Researcher: The target is a type II toxin-antitoxin system mRNA interferase toxin of the RelE/StbE family, from Hyphomicrobiales: MPTRTRTAVYPCATSGKSSALNISFTADALADLENIHGFISEHDRQSAQNTIARILQSIAMLEQFPLIGRPGRVRSTRELTIPGLPYFAVYRIASETEVDVIGVLHTRMIYPRQDH

The starting design is a 74-residue minibinder: QSFMSKEMRRMLKRNFRRNAKKLKKILSSSSSSSSSSSSSKEKRRIIRIFKFLFKLLGGDNDDEVEFFLKLLEQ

Modelled complex:
Amino acid sequence: MPTRTRTAVYPCATSGKSSALNISFTADALADLENIHGFISEHDRQSAQNTIARILQSIAMLEQFPLIGRPGRVRSTRELTIPGLPYFAVYRIASETEVDVIGVLHTRMIYPRQDH
Amino acid sequence: QSFMSKEMRRMLKRNFRRNAKKLKKILSSSSSSSSSSSSSKEKRRIIRIFKFLFKLLGGDNDDEVEFFLKLLEQ
């Protein structure tokens, strides 16, 4: 079949107005958040909490707008830049109802990860 | 400015419950056959991450989540 822009599968919007997707985090994504919090907390615990909250606030938008990230460097992933912070979230649309956040990375980190 | 919106807290609470169920399932399987192994490192890591998320949620006192976290600390 011809050129498909369908590699980014859209959630089947709406069998009702409030059909937002569920956001899940892989163990790796949760570890990334813990590492970011820990790194910043060495200097300022309040700043660490604020940073994590801003990251999570941006990720929460994927519940309703899963396509706001750009196509990712890894096939079948998308990347959401976190405004005003040197981080981006890596995620995929896992199904019509699920978005999986698989990483949260500093923009200066090497990505894709070596562990394939 | 608020650190977390009501919508973010609801999303995180939902994810917290789902991850807690996965952990409980993993721990149930493990406790039936093994008490200390290499998979125990992964479970301790996951417990630490859940504690971090619970702290981040602040005023969410879901009894089920809190009970599960206490169980994982043992």

How does it sit on the target?

Modeller: It has no reliable placement, so its contacts are unknown. All the structures and binding changes here are computed predictions, not measurements. Each variant edits the working design, meaning the best binder so far.

Researcher: Phe3His/Arg18Met/Phe52Tyr changes the binder's opening loop, first helix and second helix, respectively. Is it positive, negative or null for predicted affinity?

Modeller: Negative, most likely. Neither design has a dependable pose, so contacts cannot explain the drop, and the starting design stays.

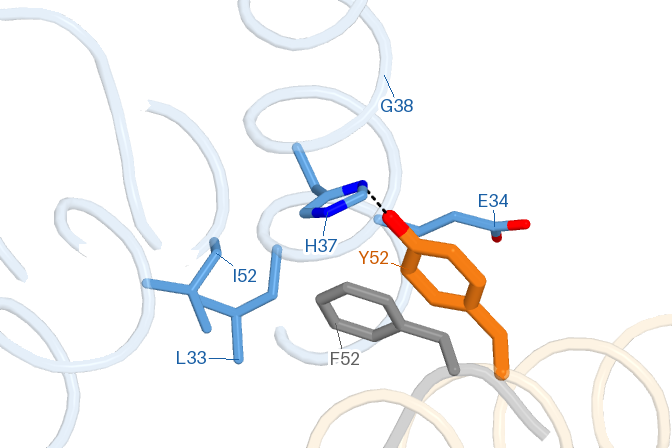
Phe52Tyr, with the old side chain in gray, the new one in orange, and target Leu33, Glu34, His37 and Ile52 in blue. Dashes in these pictures mark polar contacts in a single prediction; the discussion ignores those that don't recur across predictions.

Researcher: Would swapping the working design for the Phe52Arg variant improve modelled binding?

Modeller: No, a setback. The pose remains uncertain, but this edit stands alone, which suggests that the position suits an uncharged aromatic ring better than a flexible, positive side chain.

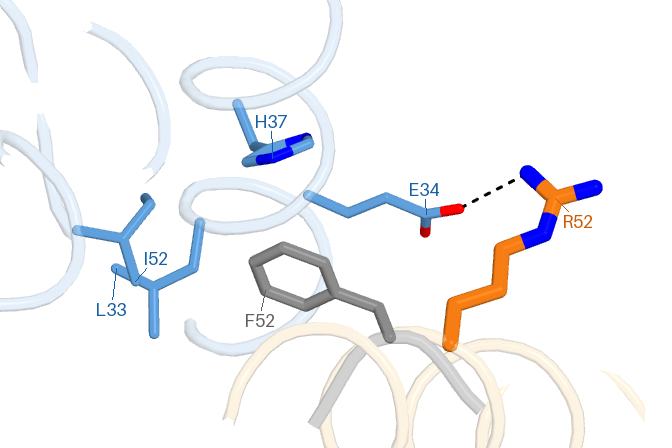
Phe52Arg beside target Leu33, Glu34, His37 and Ile52.

Researcher: Does Met11Val/Leu12Ile/Arg14Lys, all in the first helix, make the association less stable?

Modeller: Yes, it is predicted to be less stable, still without a clear pose. Valine and isoleucine branch close to the backbone and may support the helix less well, though no edit can be singled out.

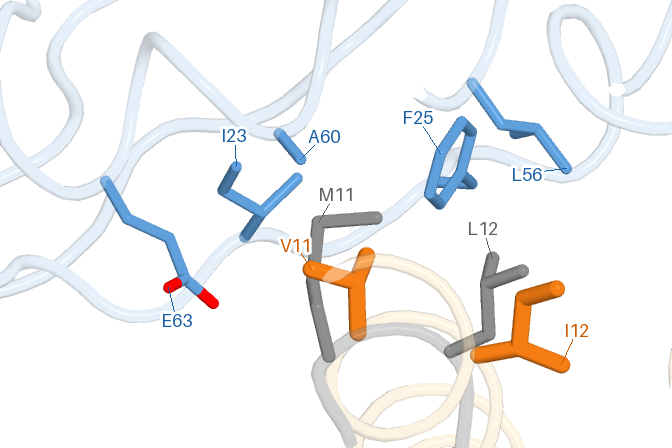
Met11Val and Leu12Ile with target Ile23, Phe25, Leu56, Ala60 and Glu63.

Researcher: Leu12Thr/Asn19Asp/Leu53Ala alters the first two helices. Does this variant hold the target more tightly?

Modeller: Seemingly not; its predicted grip loosens. There are no trustworthy contacts to compare, but removing two leucines may cost hydrophobic surface needed for folding or binding.

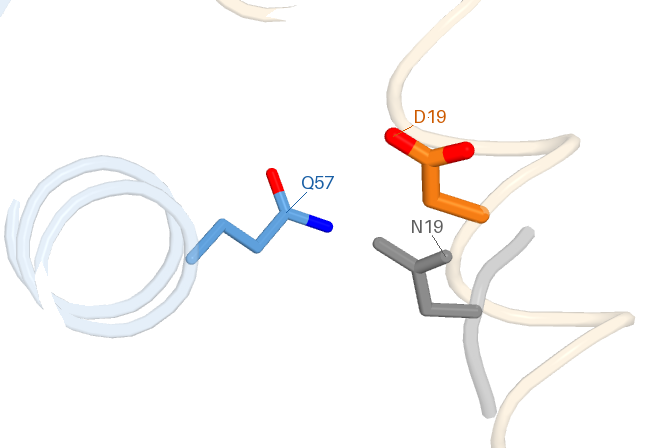
Asn19Asp near target Gln57, with the old binder laid onto the new pose.

Researcher: Gln1Met/Ser38Ala/Ile46Leu changes the binder's first residue and two in its second helix. Is it true that binding would be unaffected?

Modeller: No, predicted binding rises, and this becomes the working design. A pose emerges in which binder Met1 grazes target Asn50, binder Leu46 grazes target Ala27, and binder Ala38 makes no lasting contact. Such light contacts explain little. Alanine and leucine both favor helices, so a steadier second helix is one possible reason.

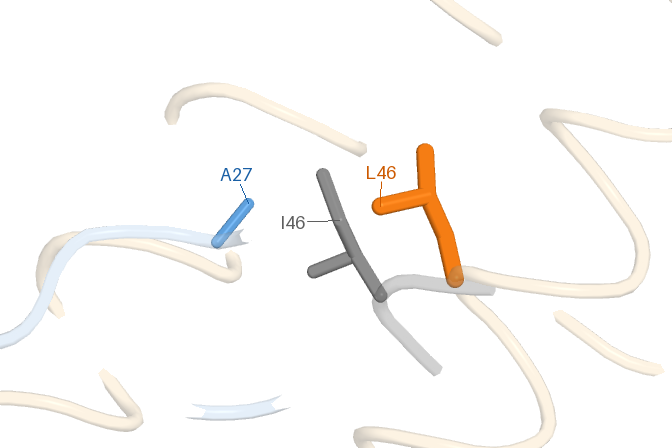
Ile46Leu beside target Ala27.

Researcher: In that pose, binder Leu12 rests on target Leu56. Binder Arg18 hydrogen-bonds to target Ser24 and pairs with target Glu98, while binder Arg45 forms a salt bridge with target Asp28. How does Leu12Glu/Arg18His/Arg45Tyr rate for affinity?

Modeller: Most likely negative in the prediction, and the pose is no longer defined. Putting a charge against a target leucine while removing salt bridges is plausibly costly, but the effects cannot be separated.

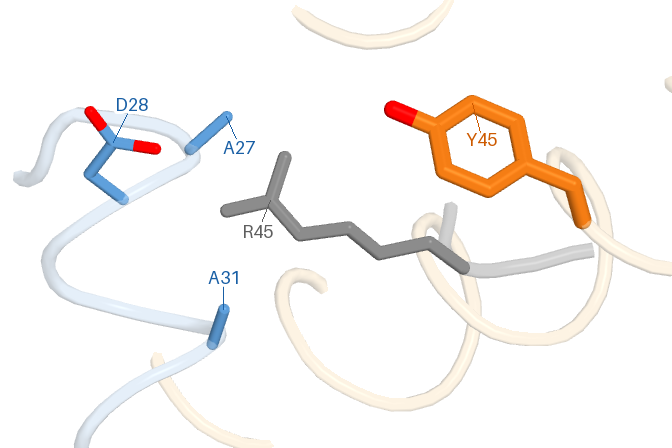
Arg45Tyr with target Ala27, Asp28 and Ala31, the variant laid onto the earlier design's pose.

Researcher: Binder Leu46 only brushes target Ala27. Would moving to Leu46Tyr improve on the working design?

Modeller: Yes, a large predicted improvement, and the edit is carried forward. The tyrosine packs against target Ala27, and neighboring binder Arg45 gains packing against target Asp28. Alanine's tiny side chain probably leaves room for a broad ring to cover surface that leucine hardly reaches.

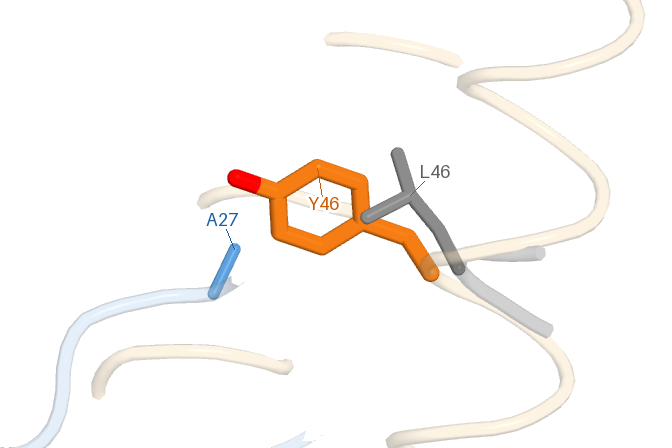
Leu46Tyr beside target Ala27.

Researcher: In the first helix, binder Arg10 pairs with target Glu63, and binder Arg18 engages target Ser24 and Glu98. Does Arg10Lys/Arg18Leu destabilize the association?

Modeller: No, computed stability is about the same, so the working design stays. The lysine has no persistent contact, the leucine just skims target Ser24, and binder Met8 loses its packing on target Ala53. These salt bridges may be worth little, as is common where water competes for the charges.

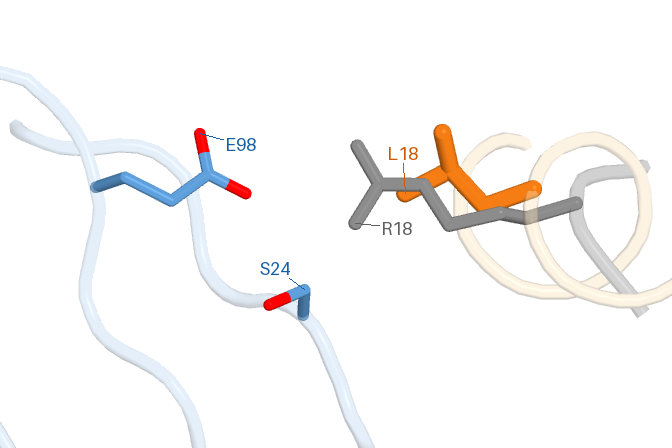
Arg18Leu with target Ser24 and Glu98.

Researcher: Binder Glu7 lies near the like charge of target Glu63, binder Met8 lies against target Ala53, Leu56 and Gln57, and binder Ala38 has no regular partner. Does Glu7Arg/Met8Ile/Ala38Ser hold on more tightly?

Modeller: Seemingly not; the modelled grip loosens. The arginine does form a salt bridge with target Glu63, but the isoleucine keeps only target Leu56 and Gln57. Binder Arg10, Met11 and Arg14 also lose contacts with target Glu63, Leu56 and Asn22, respectively. Disturbed packing along the first helix may outweigh the new charge pair.

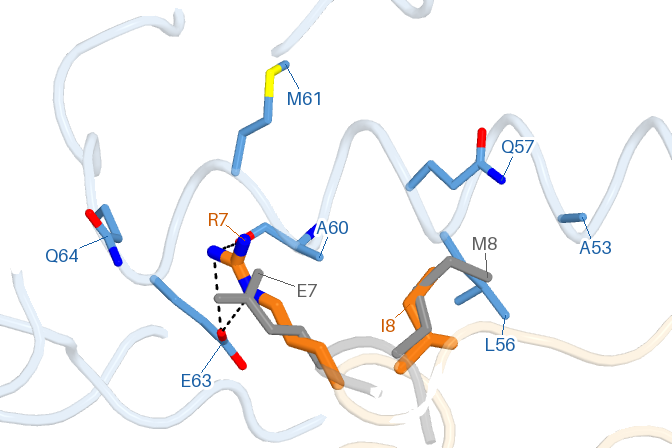
Met8Ile and Glu7Arg with target Ala53, Leu56, Gln57, Ala60 and Glu63.

Researcher: Would Met8Phe alone, at that same patch of target Ala53, Leu56 and Gln57, leave binding unaffected?

Modeller: No, predicted binding drops sharply. The ring sits on target Leu56 and Ala60, both of which binder Met11 loses, and binder Arg10 loses its salt bridge. Binder Phe3 gains packing on target Ala53, and binder Arg45 a hydrogen bond to the backbone of target Ala27, without making up the difference. The rigid ring probably crowds binder Met11 out of its place.

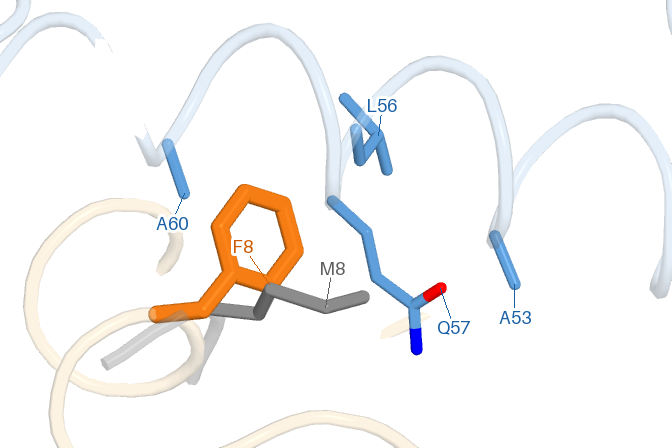
Met8Phe with target Ala53, Leu56, Gln57 and Ala60.

Researcher: Met8Val/Asn19Leu replaces that methionine along with a first-helix asparagine that lightly touches target Leu30. Positive, negative or null for predicted affinity?

Modeller: Positive, most likely, and both edits join the working design. The valine packs against target Leu56 and Gln57, the leucine still only grazes target Leu30, and binder Arg10 loses its bridge to target Glu63. Valine may fit without crowding, and leucine may stabilize the helix, but either edit could account for the gain.

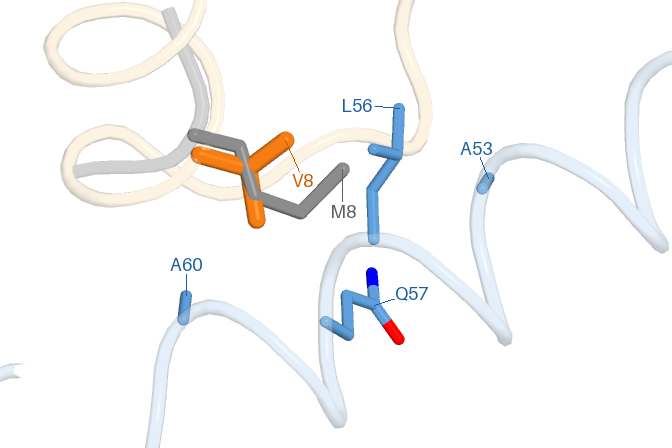
Met8Val with target Ala53, Leu56, Gln57 and Ala60.

Researcher: Binder Glu7 now has no consistent target contact, nor does binder Glu66 in the third helix. Would switching to Glu7Gln/Glu66Lys be an improvement?

Modeller: No, it is predicted to be a lateral change, and is not kept. The glutamine packs against target Ala60 and hydrogen-bonds to its backbone and to target Glu63. Those bonds may merely repay the cost of taking polar groups out of water.

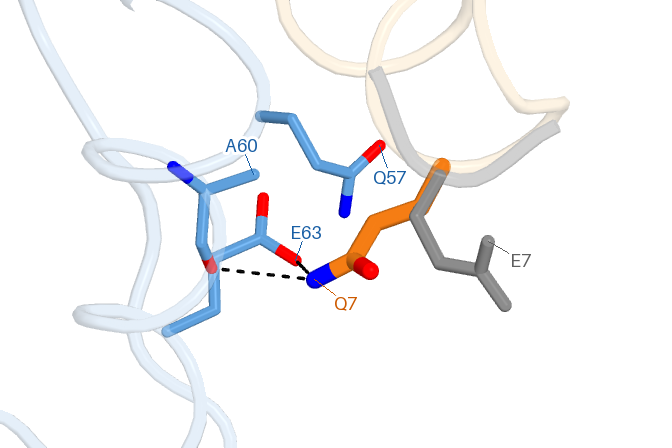
Glu7Gln with target Gln57, Ala60 and Glu63.

Researcher: Binder Ser5, in the loop, skims target Gln57. In the second helix, binder Arg48 packs and forms a salt bridge with target Glu34, and the binder's own Leu56 meets target Ile52. Does Ser5Val/Arg48Trp/Leu56Phe make the association less stable?

Modeller: Yes, far less stable in the prediction, and the binder can no longer be placed reliably. Losing the charge pair and forcing in bulky rings could both contribute, though no edit is isolated.

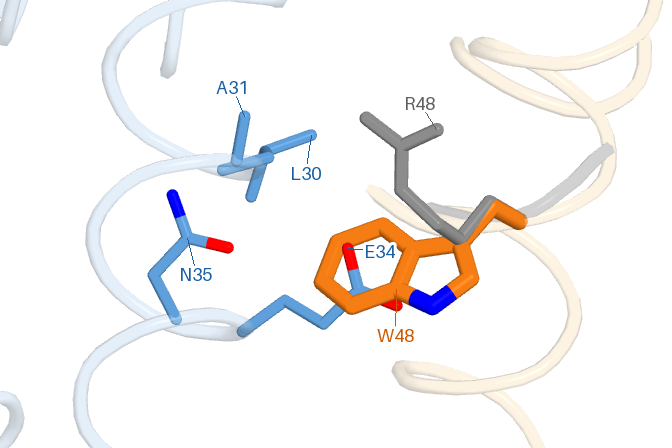
Arg48Trp with target Leu30, Ala31, Glu34 and Asn35, the variant laid onto the earlier design's pose.

Researcher: Binder Arg10 now hardly reaches target Glu63, while binder Phe52 lies against target Leu33, Glu34 and His37. Does Arg10Gln/Phe52Asp grip more tightly?

Modeller: Seemingly not; its predicted hold is much weaker, with no settled pose. I suspect the aspartate, which removes the ring and would put negative charge beside target Glu34. That fits the setback with Phe52Arg, although Arg10Gln may contribute.

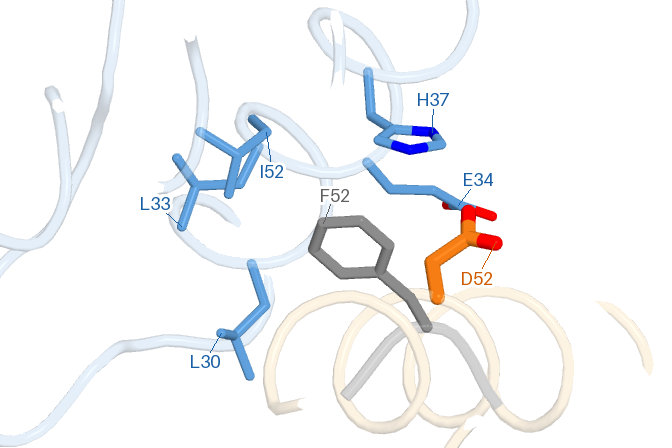
Phe52Asp with target Leu30, Leu33, Glu34, His37 and Ile52, the variant laid onto the earlier design's pose.

Researcher: Binder Met1 rests on target Gln49, binder Arg45 on target Ala27 and Asp28, and binder Ile49 on target Ala27, Leu30 and Ala31. Is it true that Met1Glu/Arg45Tyr/Ile49Val leaves binding unaffected?

Modeller: Yes, predicted binding is essentially unaffected, so the working design stands. The glutamate makes no stable contact, the valine keeps only target Leu30 and Ala31, and binder Leu53 loses target Leu30. However, the tyrosine covers target Ala27 and Ala31 and replaces the salt bridge to target Asp28 with a hydrogen bond, while binder Arg48 gains a hydrogen bond to target Asn35. Gains and losses may cancel.

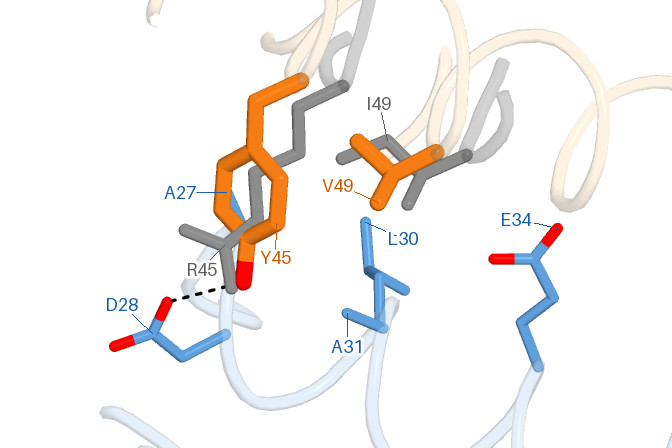
Ile49Val and Arg45Tyr with target Ala27, Asp28, Leu30 and Ala31.

Researcher: Binder Asn15, in the first helix, hydrogen-bonds to the backbone of target Ile23 and Phe25 and packs against target Ser24 and Phe25. How would you rate Asn15Met?

Modeller: Most likely negative for computed affinity. Methionine retains only the packing on target Phe25, while binder Arg14 loses target Asn22 and binder Ile49 loses target Ala27. Asparagine's amide can both donate and accept hydrogen bonds, so it probably satisfies the edge of this target strand in a way methionine cannot.

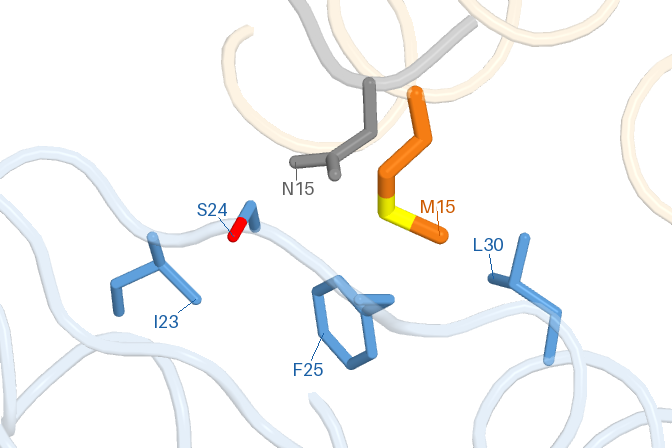
Asn15Met with target Ile23, Ser24, Phe25 and Leu30.

Researcher: Binder Phe3 brushes target Asn50, and binder Lys13 and Lys55, in the first and second helices, have no steady target partners. Would Phe3Ile/Lys13Arg/Lys55Asn improve on the working design?

Modeller: No, modelled binding is similar, and the edits are left behind. The isoleucine packs against target Asn50 and Ala53, and binder Met4 also settles on target Ala53. Extra contact from a loop may bring little if the loop must give up mobility.

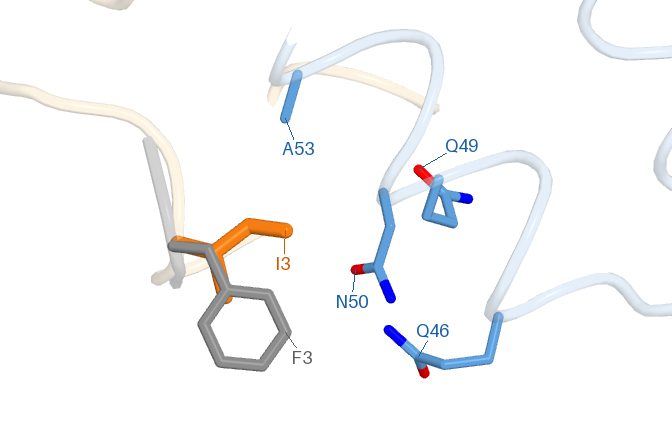
Phe3Ile with target Gln46, Gln49, Asn50 and Ala53.

Researcher: In that loop, binder Met4 makes only glancing contact with target Ala53 and Leu56. Does Met4Leu make the association less stable?

Modeller: No, expected stability is about the same, and methionine stays. Leucine sits more closely on target Ala53, but exchanging similar hydrophobic side chains here probably changes little overall.

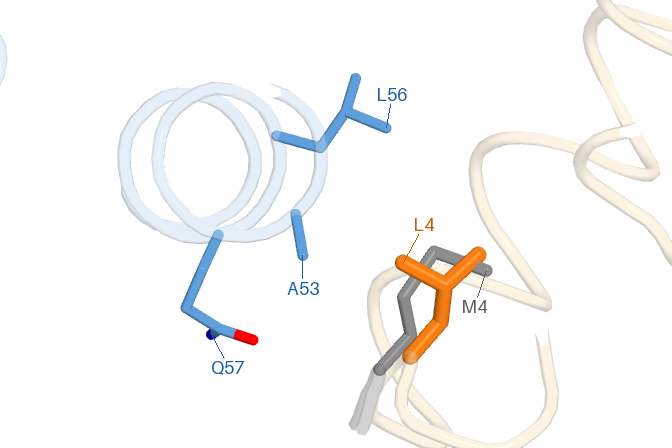
Met4Leu with target Ala53, Leu56 and Gln57.

Researcher: Binder Ile49, in the second helix, nestles against target Ala27, Leu30 and Ala31. Does Ile49Trp hold the target more tightly?

Modeller: Seemingly not; the predicted grip loosens. Tryptophan packs against target Ala27 and Leu30 and hydrogen-bonds to target Glu34, and binder Met4 gains packing on target Ala53. But binder Arg45 loses its packing on target Ala27 and Asp28, along with its salt bridge. The large ring probably keeps the neighboring helical turn from seating closely.

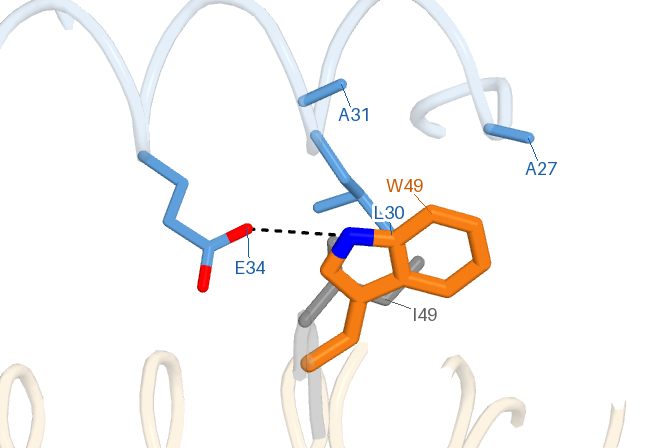
Ile49Trp with target Ala27, Leu30, Ala31 and Glu34.

Researcher: Which design comes out best overall?

Modeller: The one carrying Gln1Met/Met8Val/Asn19Leu/Ser38Ala/Ile46Tyr relative to the start. It is predicted to bind far better than the starting design, with a confidently modelled interface. Its sequence is: MSFMSKEVRRMLKRNFRRLAKKLKKILSSSSSSSSSSASSKEKRRYIRIFKFLFKLLGGDNDDEVEFFLKLLEQ

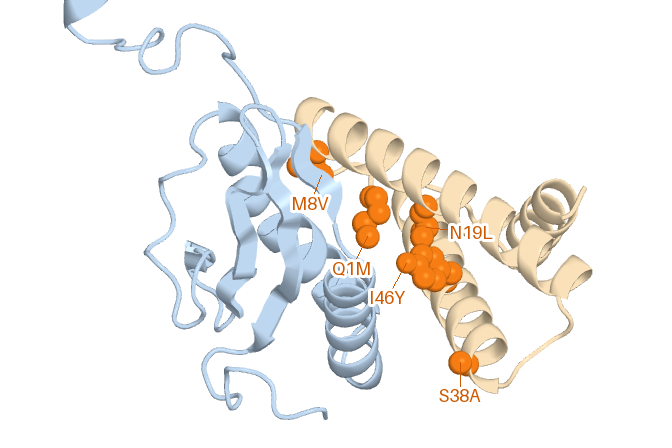
The whole final complex, with the target in pale blue, the binder in pale orange, and side chains that differ from the start as orange spheres.

Researcher: What does this target want from a binder?

Modeller: The predictions favor two helices with closely fitted hydrophobic side chains and a few well-placed polar ones. On the binder's first helix, compact Val8, flexible Met11 and aliphatic Leu12 gather around target Leu56, while the amide of binder Asn15 bonds to the backbone of target Ile23 and Phe25.

On the second helix, they favor tyrosine at binder position 46 over target Ala27, the clearest gain from a single edit. They also favor a modest aliphatic side chain at binder position 49 and phenylalanine at 52, the latter against target Leu33, Glu34 and His37. Binder Leu53 and Leu56 extend the packing to target Leu30 and Ile52. Binder Arg45 and Arg48 meet the acidic target Asp28 and Glu34, though neither is edited alone, and tyrosine at 45 is tolerated in one combination.

The predictions argue against large rings at binder positions 8 and 49, charge at 52, and losing the backbone hydrogen bonds at 15. Extra contacts from the opening loop or to target Glu63 show little predicted benefit, so preserving the fit of the two helices comes first.